# Fitting a nanobody to a GCN5-related N-acetyltransferase

How does a binder grip a surface where small nonpolar patches lie among charged and polar groups? Covering the patches is favorable, but a polar group stripped of water needs a new partner. This GCN5-related N-acetyltransferase from Bacteroidota poses that problem across a site made of helices, strands and loops.

Target sequence: MIRIQTYRPEYCQGIIDLILPIQQIEFQVPITLEDQPDLLQIPAVYQHGNGNFWVATNAENRVVGTIAFIGFGGNRVALRKMFVAADYRGKTYGLAQKLMDLSLDWCHEKQIESIWLGTIPRLEAAVRFYQKNGFDEVAAENLPLEFPRMPVDTLFFCKTV

Starting nanobody (VHH): QVQLQESGGGLVQAGGSLRLSCAASGYTYSIQVTGWYRQAPGKEREFVAAIIADGDLYYADSVKGRFTISRDNAKNTVYLQMNSLKPEDTAVYYCAALSFGRGRMRFYWGQGTQVTVSS

Here is the predicted structure of the unmutated complex.
């Protein structure tokens, strides 16, 4: 049974153990924990205002998935930190969709009007997933000024909620 | 750009107190989160405490009740009051700031200040 709940401090190490190997080994991005200290202060970065951070755990309490929002004004959120463990991907679990659906419930609860994200084109499965979920491509010059853009991102999406 | 300068580290007896300071300069109005981290030799950097722009405070469980983070907006300085210090609090303490400026999310580190707690 996979359970999805909001972040609590006991999940911090499990999140690191999920995310860093995906970034470093699977994606071969030379990023360290020092480069993303937001993972060490999730309540302060994500869990205030319109933001939040969700964690999926299996029956052994292993973290197998994440999704997060950062609020950036105007009833808008930036989607961040969407990761699913390789052994929990695919139609068998539908975990990415469950995480997305729960985050959309949050949007309705908080009256969030739009979700924004940046990505890179070579992450084709992620791009197809966002398109399936009603995200539309947005030109970089049309991004809100306050959007917390990552330097590496060259492809951007927005979903009206 | 944001620059951070820590001060106030040193050697202290177990049970003692120290107050660390983190002075920020540059585009400080864009800072959304300021926090303290620490790193003991051979270990990963770990979160200690943070204060966000609206004033909410966050602490690691290992320091709750002993450490207090505060901010002086007039001086652009964040403080970490460390009481009831233990030898396991020995580490280099780093100030860090998260900034949302000009459509970019940036994280800035200070140089670090050594805290040594003797038994």
């Amino acid at each position: 049974m996979i359970r999805i709940q909001t972040y609590r401090p006991e999940y911090c190490q499990g999140i690191i153990d999920l995310i860093l190997p995906i970034q470093q080994i699977e994606f071969q991005v030379p990023i360290t924990l020092e480069d993303q200290p937001d993972l060490l202060q999730i309540p302060a970065v994500y869990q205030h205002g319109n933001g939040n951070f969700w964690v999926a755990t299996n029956a052994e309490n292993r973290v197998v998935g994440t999704i997060a929002f950062i609020g950036f004004g105007g009833n808008r959120v930036a989607l961040r930190k969407m990761f699913v463990a390789a052994d929990y991907r695919g139609k068998t679990y539908g975990l990415a969709q469950k995480l997305m659906d729960l985050s959309l419930d949050w949007c309705h609860e908080k009256q969030i009007e739009s979700i924004w994200l940046g990505t890179i084109p070579r992450l084709e499965a992620a791009v197809r997933f966002y398109q399936k979920n009603g995200f539309d491509e947005v030109a970089a010059e049309n991004l809100p000024l306050e959007f917390p853009r990552m330097p590496v991102d060259t492809l951007f999406f927005c979903k009206t909620v | 750009q944001v620059q951070l300068q820590e001060s106030g580290g040193g050697l202290v007896q177990a049970g003692g107190s120290l107050r660390l300071s983190c002075a920020a300069s540059g585009y400080t109005y864009s800072i959304q989160v300021t926090g303290w981290y620490r790193q003991a030799p051979g270990k990963e950097r770990e979160f200690v405490a943070a204060i966000i722009a609206d004033g909410d405070l966050y602490y690691a469980d290992s320091v709750k009740g002993r450490f207090t983070i505060s901010r002086d907006n007039a001086k652009n300085t964040v403080y970490l009051q460390m009481n009831s210090l233990k030898p396991e609090d020995t580490a280099v303490y780093y100030c860090a700031a998260l900034s949302f400026g000009r459509g970019r999310m940036r994280f800035y580190w200070g140089q670090g200040t050594q805290v040594t707690v003797s038994s």

All structures and binding changes here come from computation, with no measurement to confirm them. Numbering runs sequentially along each chain, without an antibody scheme.

At the start, the nanobody's framework and its three binding loops (CDRs) meet the largely helical target stretch from E34 to H48. CDR3 also reaches target I70 and R80 in the strands, and the loop around P148. Each mutant is built from, and compared with, the current lead: the best design so far.

## 1. Q32→R and F107→W

Q: Binder Q32 in CDR1 has no stable contact, while F107 in CDR3 rests on target P37. Are Q32→R and F107→W together likely to gain or lose affinity?

A: A gain is predicted, and both swaps are kept. R32 hydrogen-bonds to the backbone of target G71, and W107 covers target P37, D38 and V45. Either could help; this mutant cannot separate them.

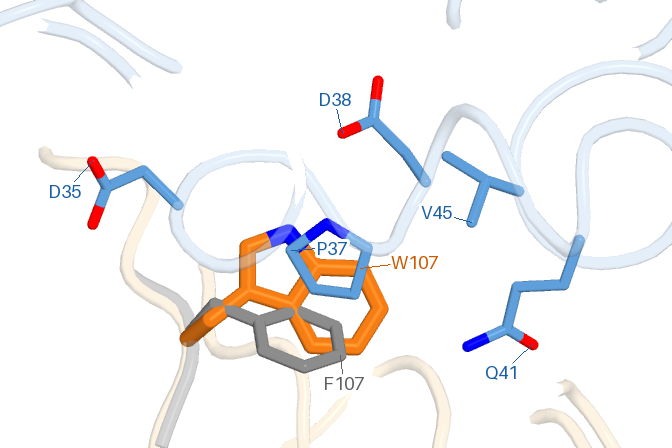
F107→W beside target P37, D38 and V45, with the old side chain gray, the new one orange and target residues blue. These views use one predicted model apiece and draw its polar contacts as dashes; the text counts only contacts that most of the models share.

## 2. R32→I

Q: Binder R32 hydrogen-bonds to the strand backbone at target G71. What happens to affinity with R32→I?

A: Predicted affinity falls sharply, so R32 stays. No reliable binding pose emerges. Isoleucine is short and lacks a side-chain hydrogen-bond donor, so it probably cannot engage the strand as arginine does.

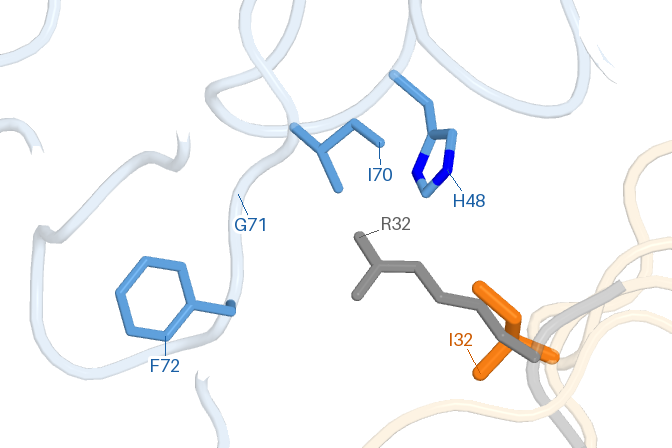
R32→I near target I70, G71 and F72.

## 3. W107→I

Q: Binder W107 lies across target P37, D38 and V45. Would you call W107→I a gain or a loss?

A: Seemingly a large loss in predicted binding, and W107 stays. The mutant cannot be placed with confidence. Hydrophobicity alone appears insufficient where a broad, flat ring lay.

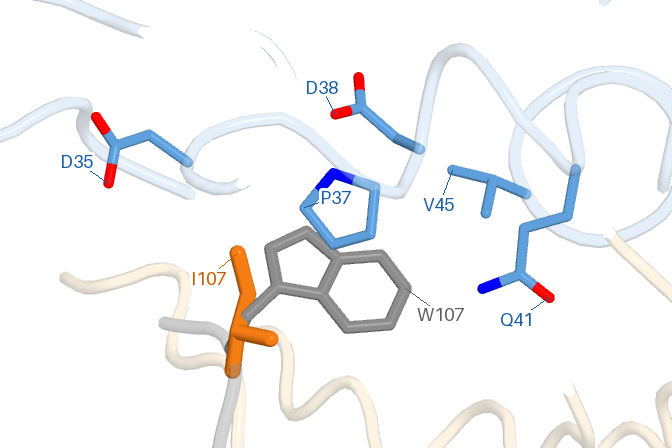
W107→I near target P37, D38 and V45.

## 4. G103→W

Q: Binder G103 in CDR3 grazes target L145, F147 and R149. Is G103→W likely to gain or lose affinity?

A: It is predicted to lose heavily and is dropped. With no dependable pose, contacts offer no explanation. Tryptophan's double ring may fit this version of the loop poorly.

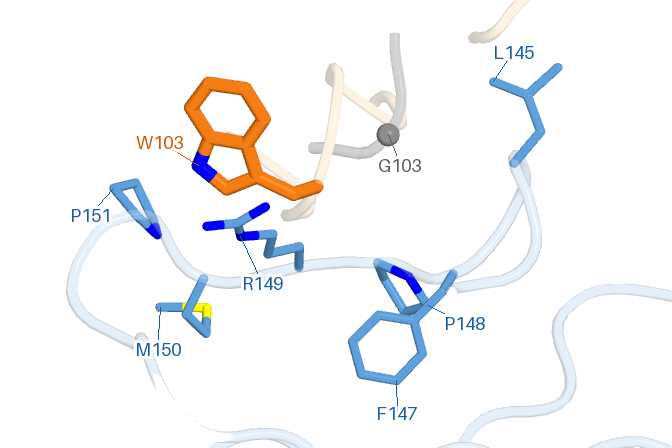
G103→W laid onto the earlier design's pose, near target L145, F147 and R149.

## 5. Y29→S and I52→N

Q: Binder Y29 in CDR1 makes no lasting contact, and I52 in CDR2 sits against target A44 and H48. What happens with Y29→S and I52→N?

A: Predicted affinity rises, and both swaps join the current lead. S29 remains unengaged, N52 only brushes target H48, and binder W109 regains a hydrogen bond to the backbone of target E34. The local contacts do not explain the gain; the nanobody may simply settle better.

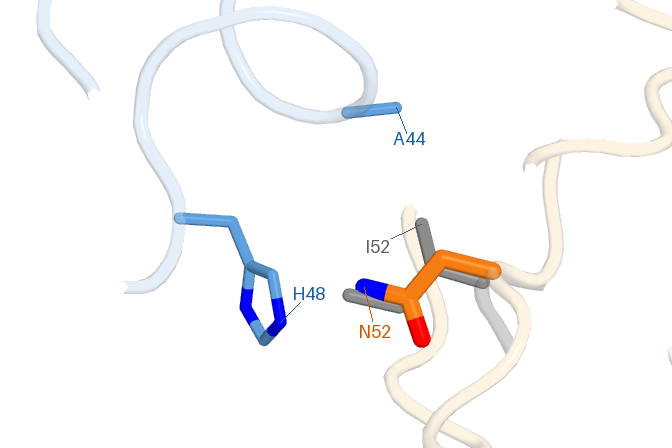
I52→N near target A44 and H48.

## 6. Y58→G and G103→R

Q: Binder Y58 in CDR2 covers target P43 and A44, while G103 now shares a backbone hydrogen bond with target R149. Is Y58→G with G103→R a gain or a loss?

A: A predicted loss, so neither is kept. G58 loses contact, while R103 hydrogen-bonds to the target backbone at E141, L143 and L145. Binder N52 gains a bond to target A44, but binder M105 leaves target I70 and M150, and W109 loses its bond. Lost packing may outweigh the new bonds, though either swap could be responsible.

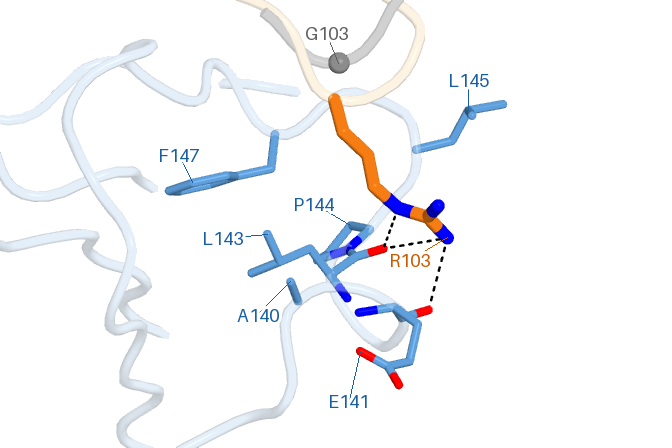
G103→R near target E141, L143 and L145.

## 7. W107→F

Q: Binder W107 spans target P37, D38 and V45. Is the reversal W107→F likely to gain or lose affinity?

A: It is expected to lose, and W107 stays. F107 keeps target P37 and D38 but misses V45. This isolates one swap from mutant 1 and suggests that tryptophan's longer reach matters.

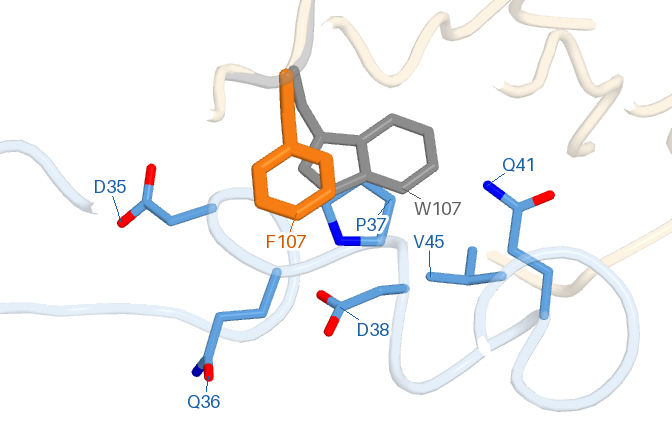
W107→F beside target P37, D38 and V45.

## 8. R32→K and Y58→D

Q: Binder R32 bonds to the backbone of target G71, and Y58 rests on target P43 and A44. What happens with R32→K and Y58→D?

A: Computed affinity falls steeply, and both are discarded. K32 finds no stable partner, and D58 retains only target P43. Binder N52 gains a bond to target A44, but M105 loses target I70 and W109 loses its bond. Lysine keeps the charge without arginine's forked hydrogen-bonding tip, while aspartate puts charge on a nonpolar patch. Either could hurt.

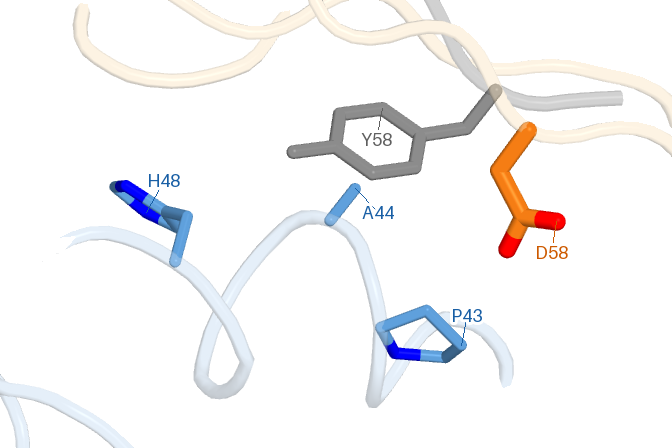
Y58→D near target P43, A44 and H48.

## 9. V33→Q

Q: Binder V33 in CDR1 nestles against target A44 and V45. In your view, is V33→Q a gain or a loss?

A: A large predicted loss, so V33 stays. Q33 hydrogen-bonds to target Q41 but abandons valine's packing. Binder L98 loses target V45, M105 loses target M150, and W109 loses its bond. A polar link apparently cannot replace a snug nonpolar fit.

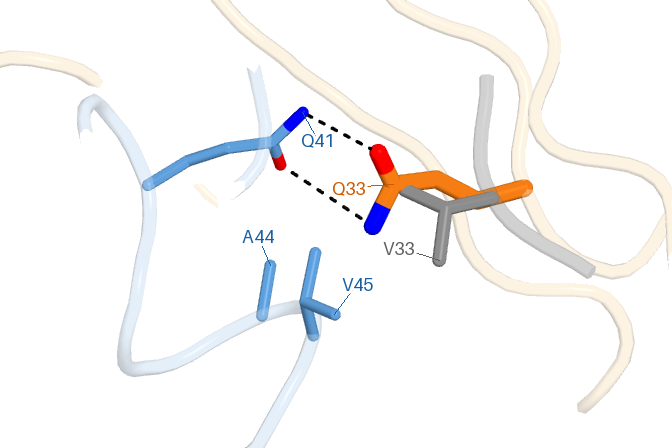
V33→Q near target Q41, A44 and V45.

## 10. A50→K

Q: Binder A50 in CDR2 lightly touches target Q41 and A44. Is A50→K likely to gain or lose affinity?

A: It is predicted to lose, and A50 stays. K50 hydrogen-bonds to target Q41, and the pose shifts. Binder R32 now meets target A44 and V45, while framework Y37 loses target P37 and L40. The long lysine probably displaces the framework.

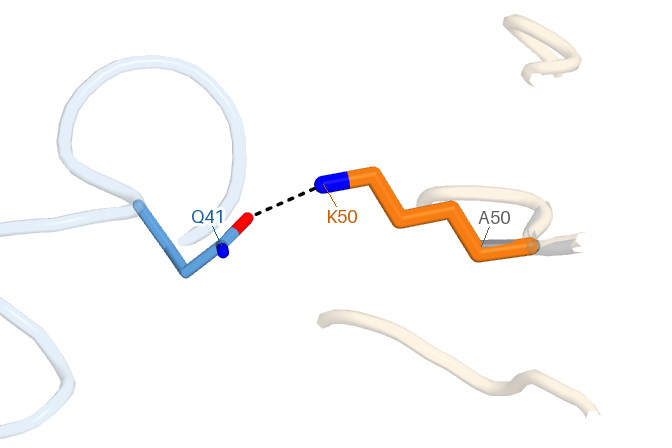
A50→K near target Q41, with the old binder laid onto the new pose.

## 11. R104→Y

Q: Binder R104 in CDR3 skims target R149 and P151. What happens to affinity with R104→Y?

A: Modelled affinity rises, and this mutant becomes the current lead. Y104 settles against both residues. A ring plausibly suits proline and arginine's hydrocarbon stem, and removing a positive charge near target R149 may also help.

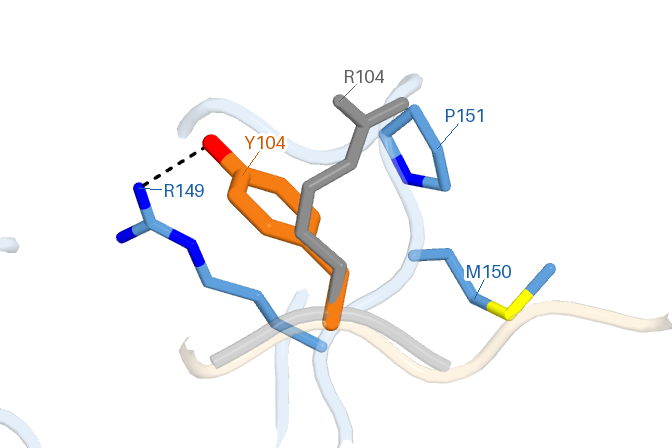
R104→Y near target R149, M150 and P151.

## 12. W107→F

Q: With Y104 in place, binder W107 still covers target P37, D38 and V45. Is W107→F now a gain or a loss?

A: Again a predicted loss, and W107 stays. F107 falls short of target V45 as before, so tryptophan's advantage seems to survive the nearby swap.

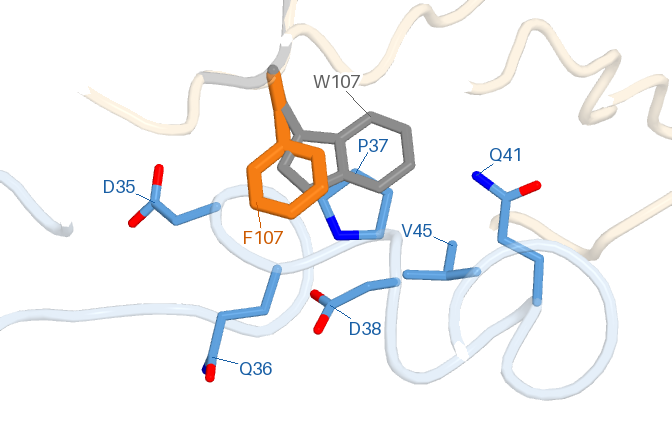
W107→F near target P37, D38 and V45.

## 13. R32→I

Q: In the current lead, binder R32 only brushes target G71 and F72. Is R32→I likely to gain or lose affinity here?

A: It is expected to lose a great deal, and R32 stays. I32 makes no lasting contact. So little lost contact does not explain the drop; arginine's charge or its effect on CDR1 shape may matter.

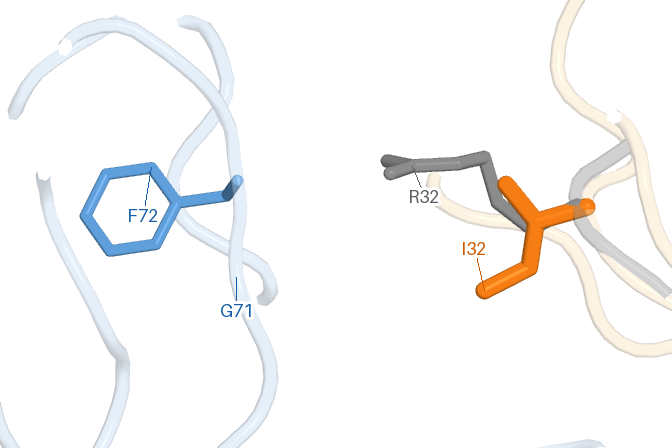
R32→I near target G71 and F72.

## 14. Y104→F

Q: Binder Y104 lies against target R149 and P151. What happens when Y104→F removes its hydroxyl?

A: Predicted affinity holds about steady, and the current lead keeps Y104. F104 contacts target R149, M150 and P151, suggesting that the ring does the work.

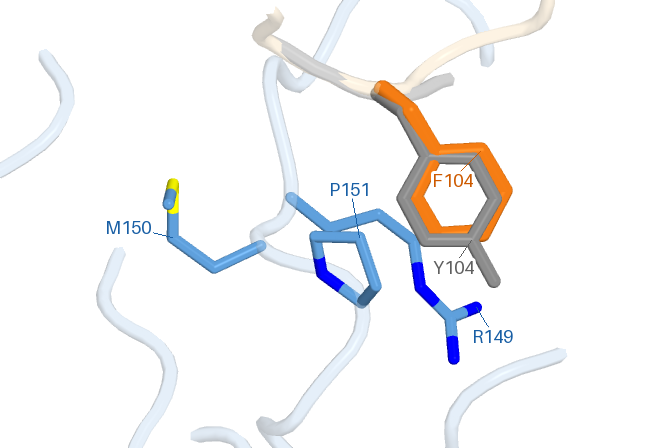
Y104→F near target R149, M150 and P151.

## 15. G103→F

Q: Binder G103 shares a backbone hydrogen bond with target R149. Would you judge G103→F a gain or a loss?

A: A predicted gain, and F103 is kept. It has no stable contact itself, but binder Y104 gains target M150 and M105 gains target R80. The swap may reshape CDR3 to seat its neighbors better. Contacts do not explain why tryptophan fared so differently; both the ring and the lead have changed since then.

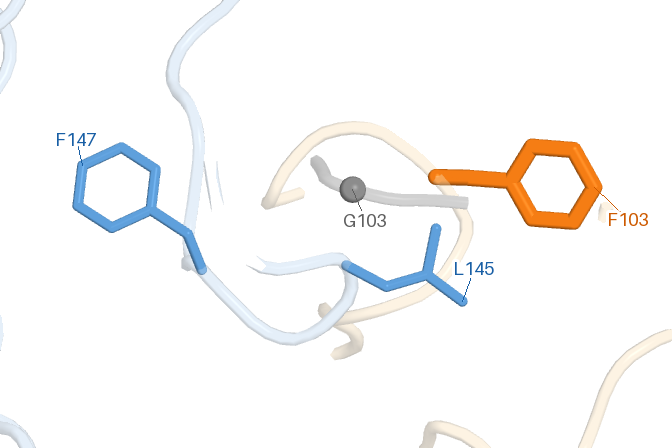
G103→F near target L145 and F147.

## 16. Y104→R and W107→F

Q: Binder Y104 covers target R149, M150 and P151, and W107 covers target P37, D38 and V45. Are Y104→R and W107→F likely to gain or lose affinity?

A: They are predicted to lose heavily, and neither is kept. R104 only grazes target R149 and P151, and F107 misses target V45, although binder R32 regains its bond to target G71. CDR3 probably loosens on loop and helix at once.

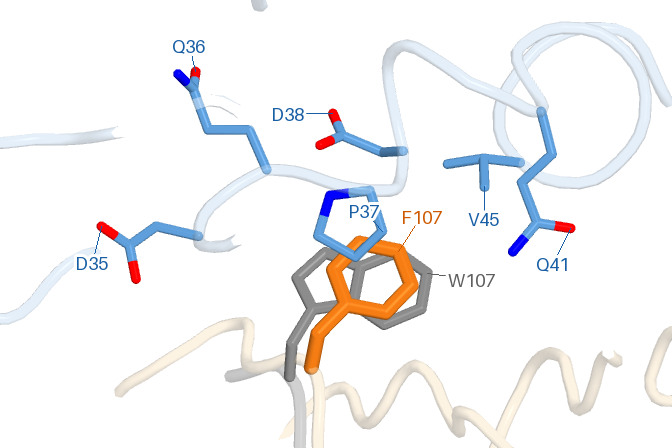
W107→F alongside target P37, D38 and V45.

## 17. D54→L and W107→L

Q: Binder D54 in CDR2 just reaches target H48, while W107 spans target P37, D38 and V45. What happens with D54→L and W107→L?

A: Computed affinity falls sharply, and both are dropped. No trustworthy pose emerges. Losing the ring is a plausible cause, given mutant 3, but D54→L is never tested alone.

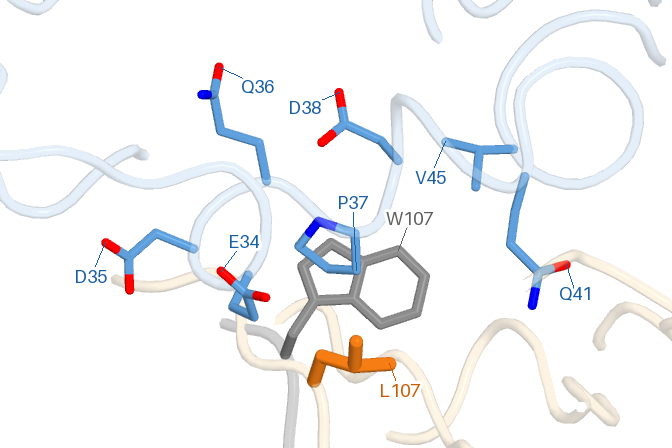
W107→L near target P37, D38 and V45.

## 18. F100→R

Q: Binder F100 in CDR3 sits against target I70 and P148. Is F100→R a gain or a loss?

A: A large predicted loss, so F100 stays. R100 lies against target E146 instead, and binder M105 loses target R80, though R32 regains its bond to target G71. Approaching an acidic residue apparently does not repay uncovering a nonpolar patch.

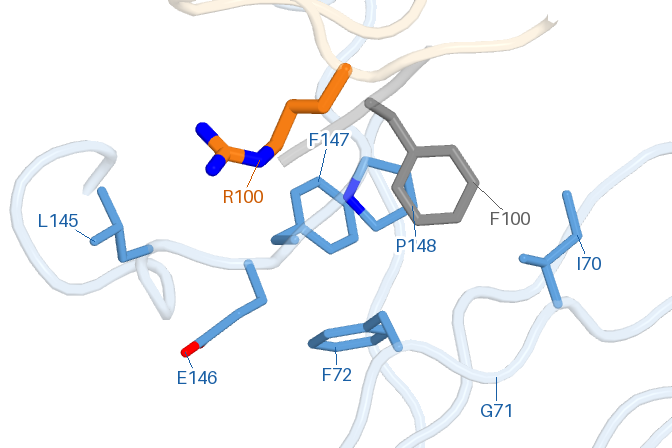
F100→R near target I70, E146 and P148.

## The final design

The best design is mutant 15, which carries Y29→S, Q32→R, I52→N, G103→F, R104→Y and F107→W. It is predicted to bind far better than the start, with a confidently modelled interface.

Final sequence: QVQLQESGGGLVQAGGSLRLSCAASGYTSSIRVTGWYRQAPGKEREFVAAINADGDLYYADSVKGRFTISRDNAKNTVYLQMNSLKPEDTAVYYCAALSFGRFYMRWYWGQGTQVTVSS

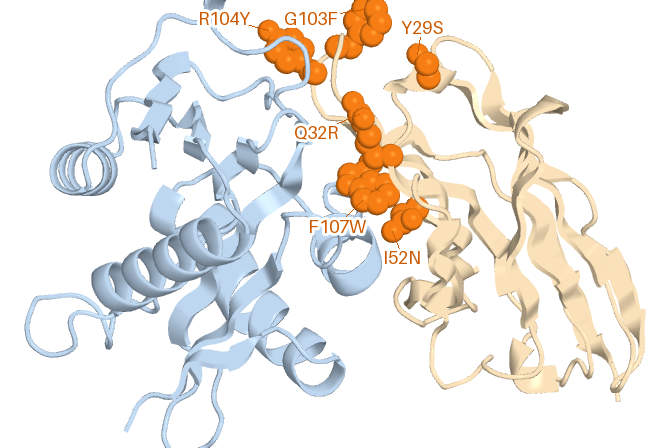
The final complex, with the target pale blue, the binder pale orange and side chains that differ from the start as orange spheres.

## What this target wants

On the target's helices, the predictions favor close nonpolar packing. Binder position 107 does best with tryptophan, which stretches from target P37 to V45. Compact V33 covers target A44 and V45, supported by binder L98 and Y58. Framework Y37, F47 and W109 contact the target stretch from E34 to Q41, though no swap tests them.

On the strands and neighboring loop, they favor binder F100 against target I70 and P148, and tyrosine or phenylalanine at binder 104 against target R149 to P151. Binder M105, also untested, adds packing and a backbone hydrogen bond. Arginine at binder 32 and phenylalanine at 103 are favored despite lacking firm contacts in the final model.

The predictions argue against a smaller side chain at binder 107, isoleucine at 32 and, in the one setting tried, tryptophan at 103. Above all, they disfavor long polar or charged side chains at 33, 50 and 100, where each new contact comes at the cost of existing packing.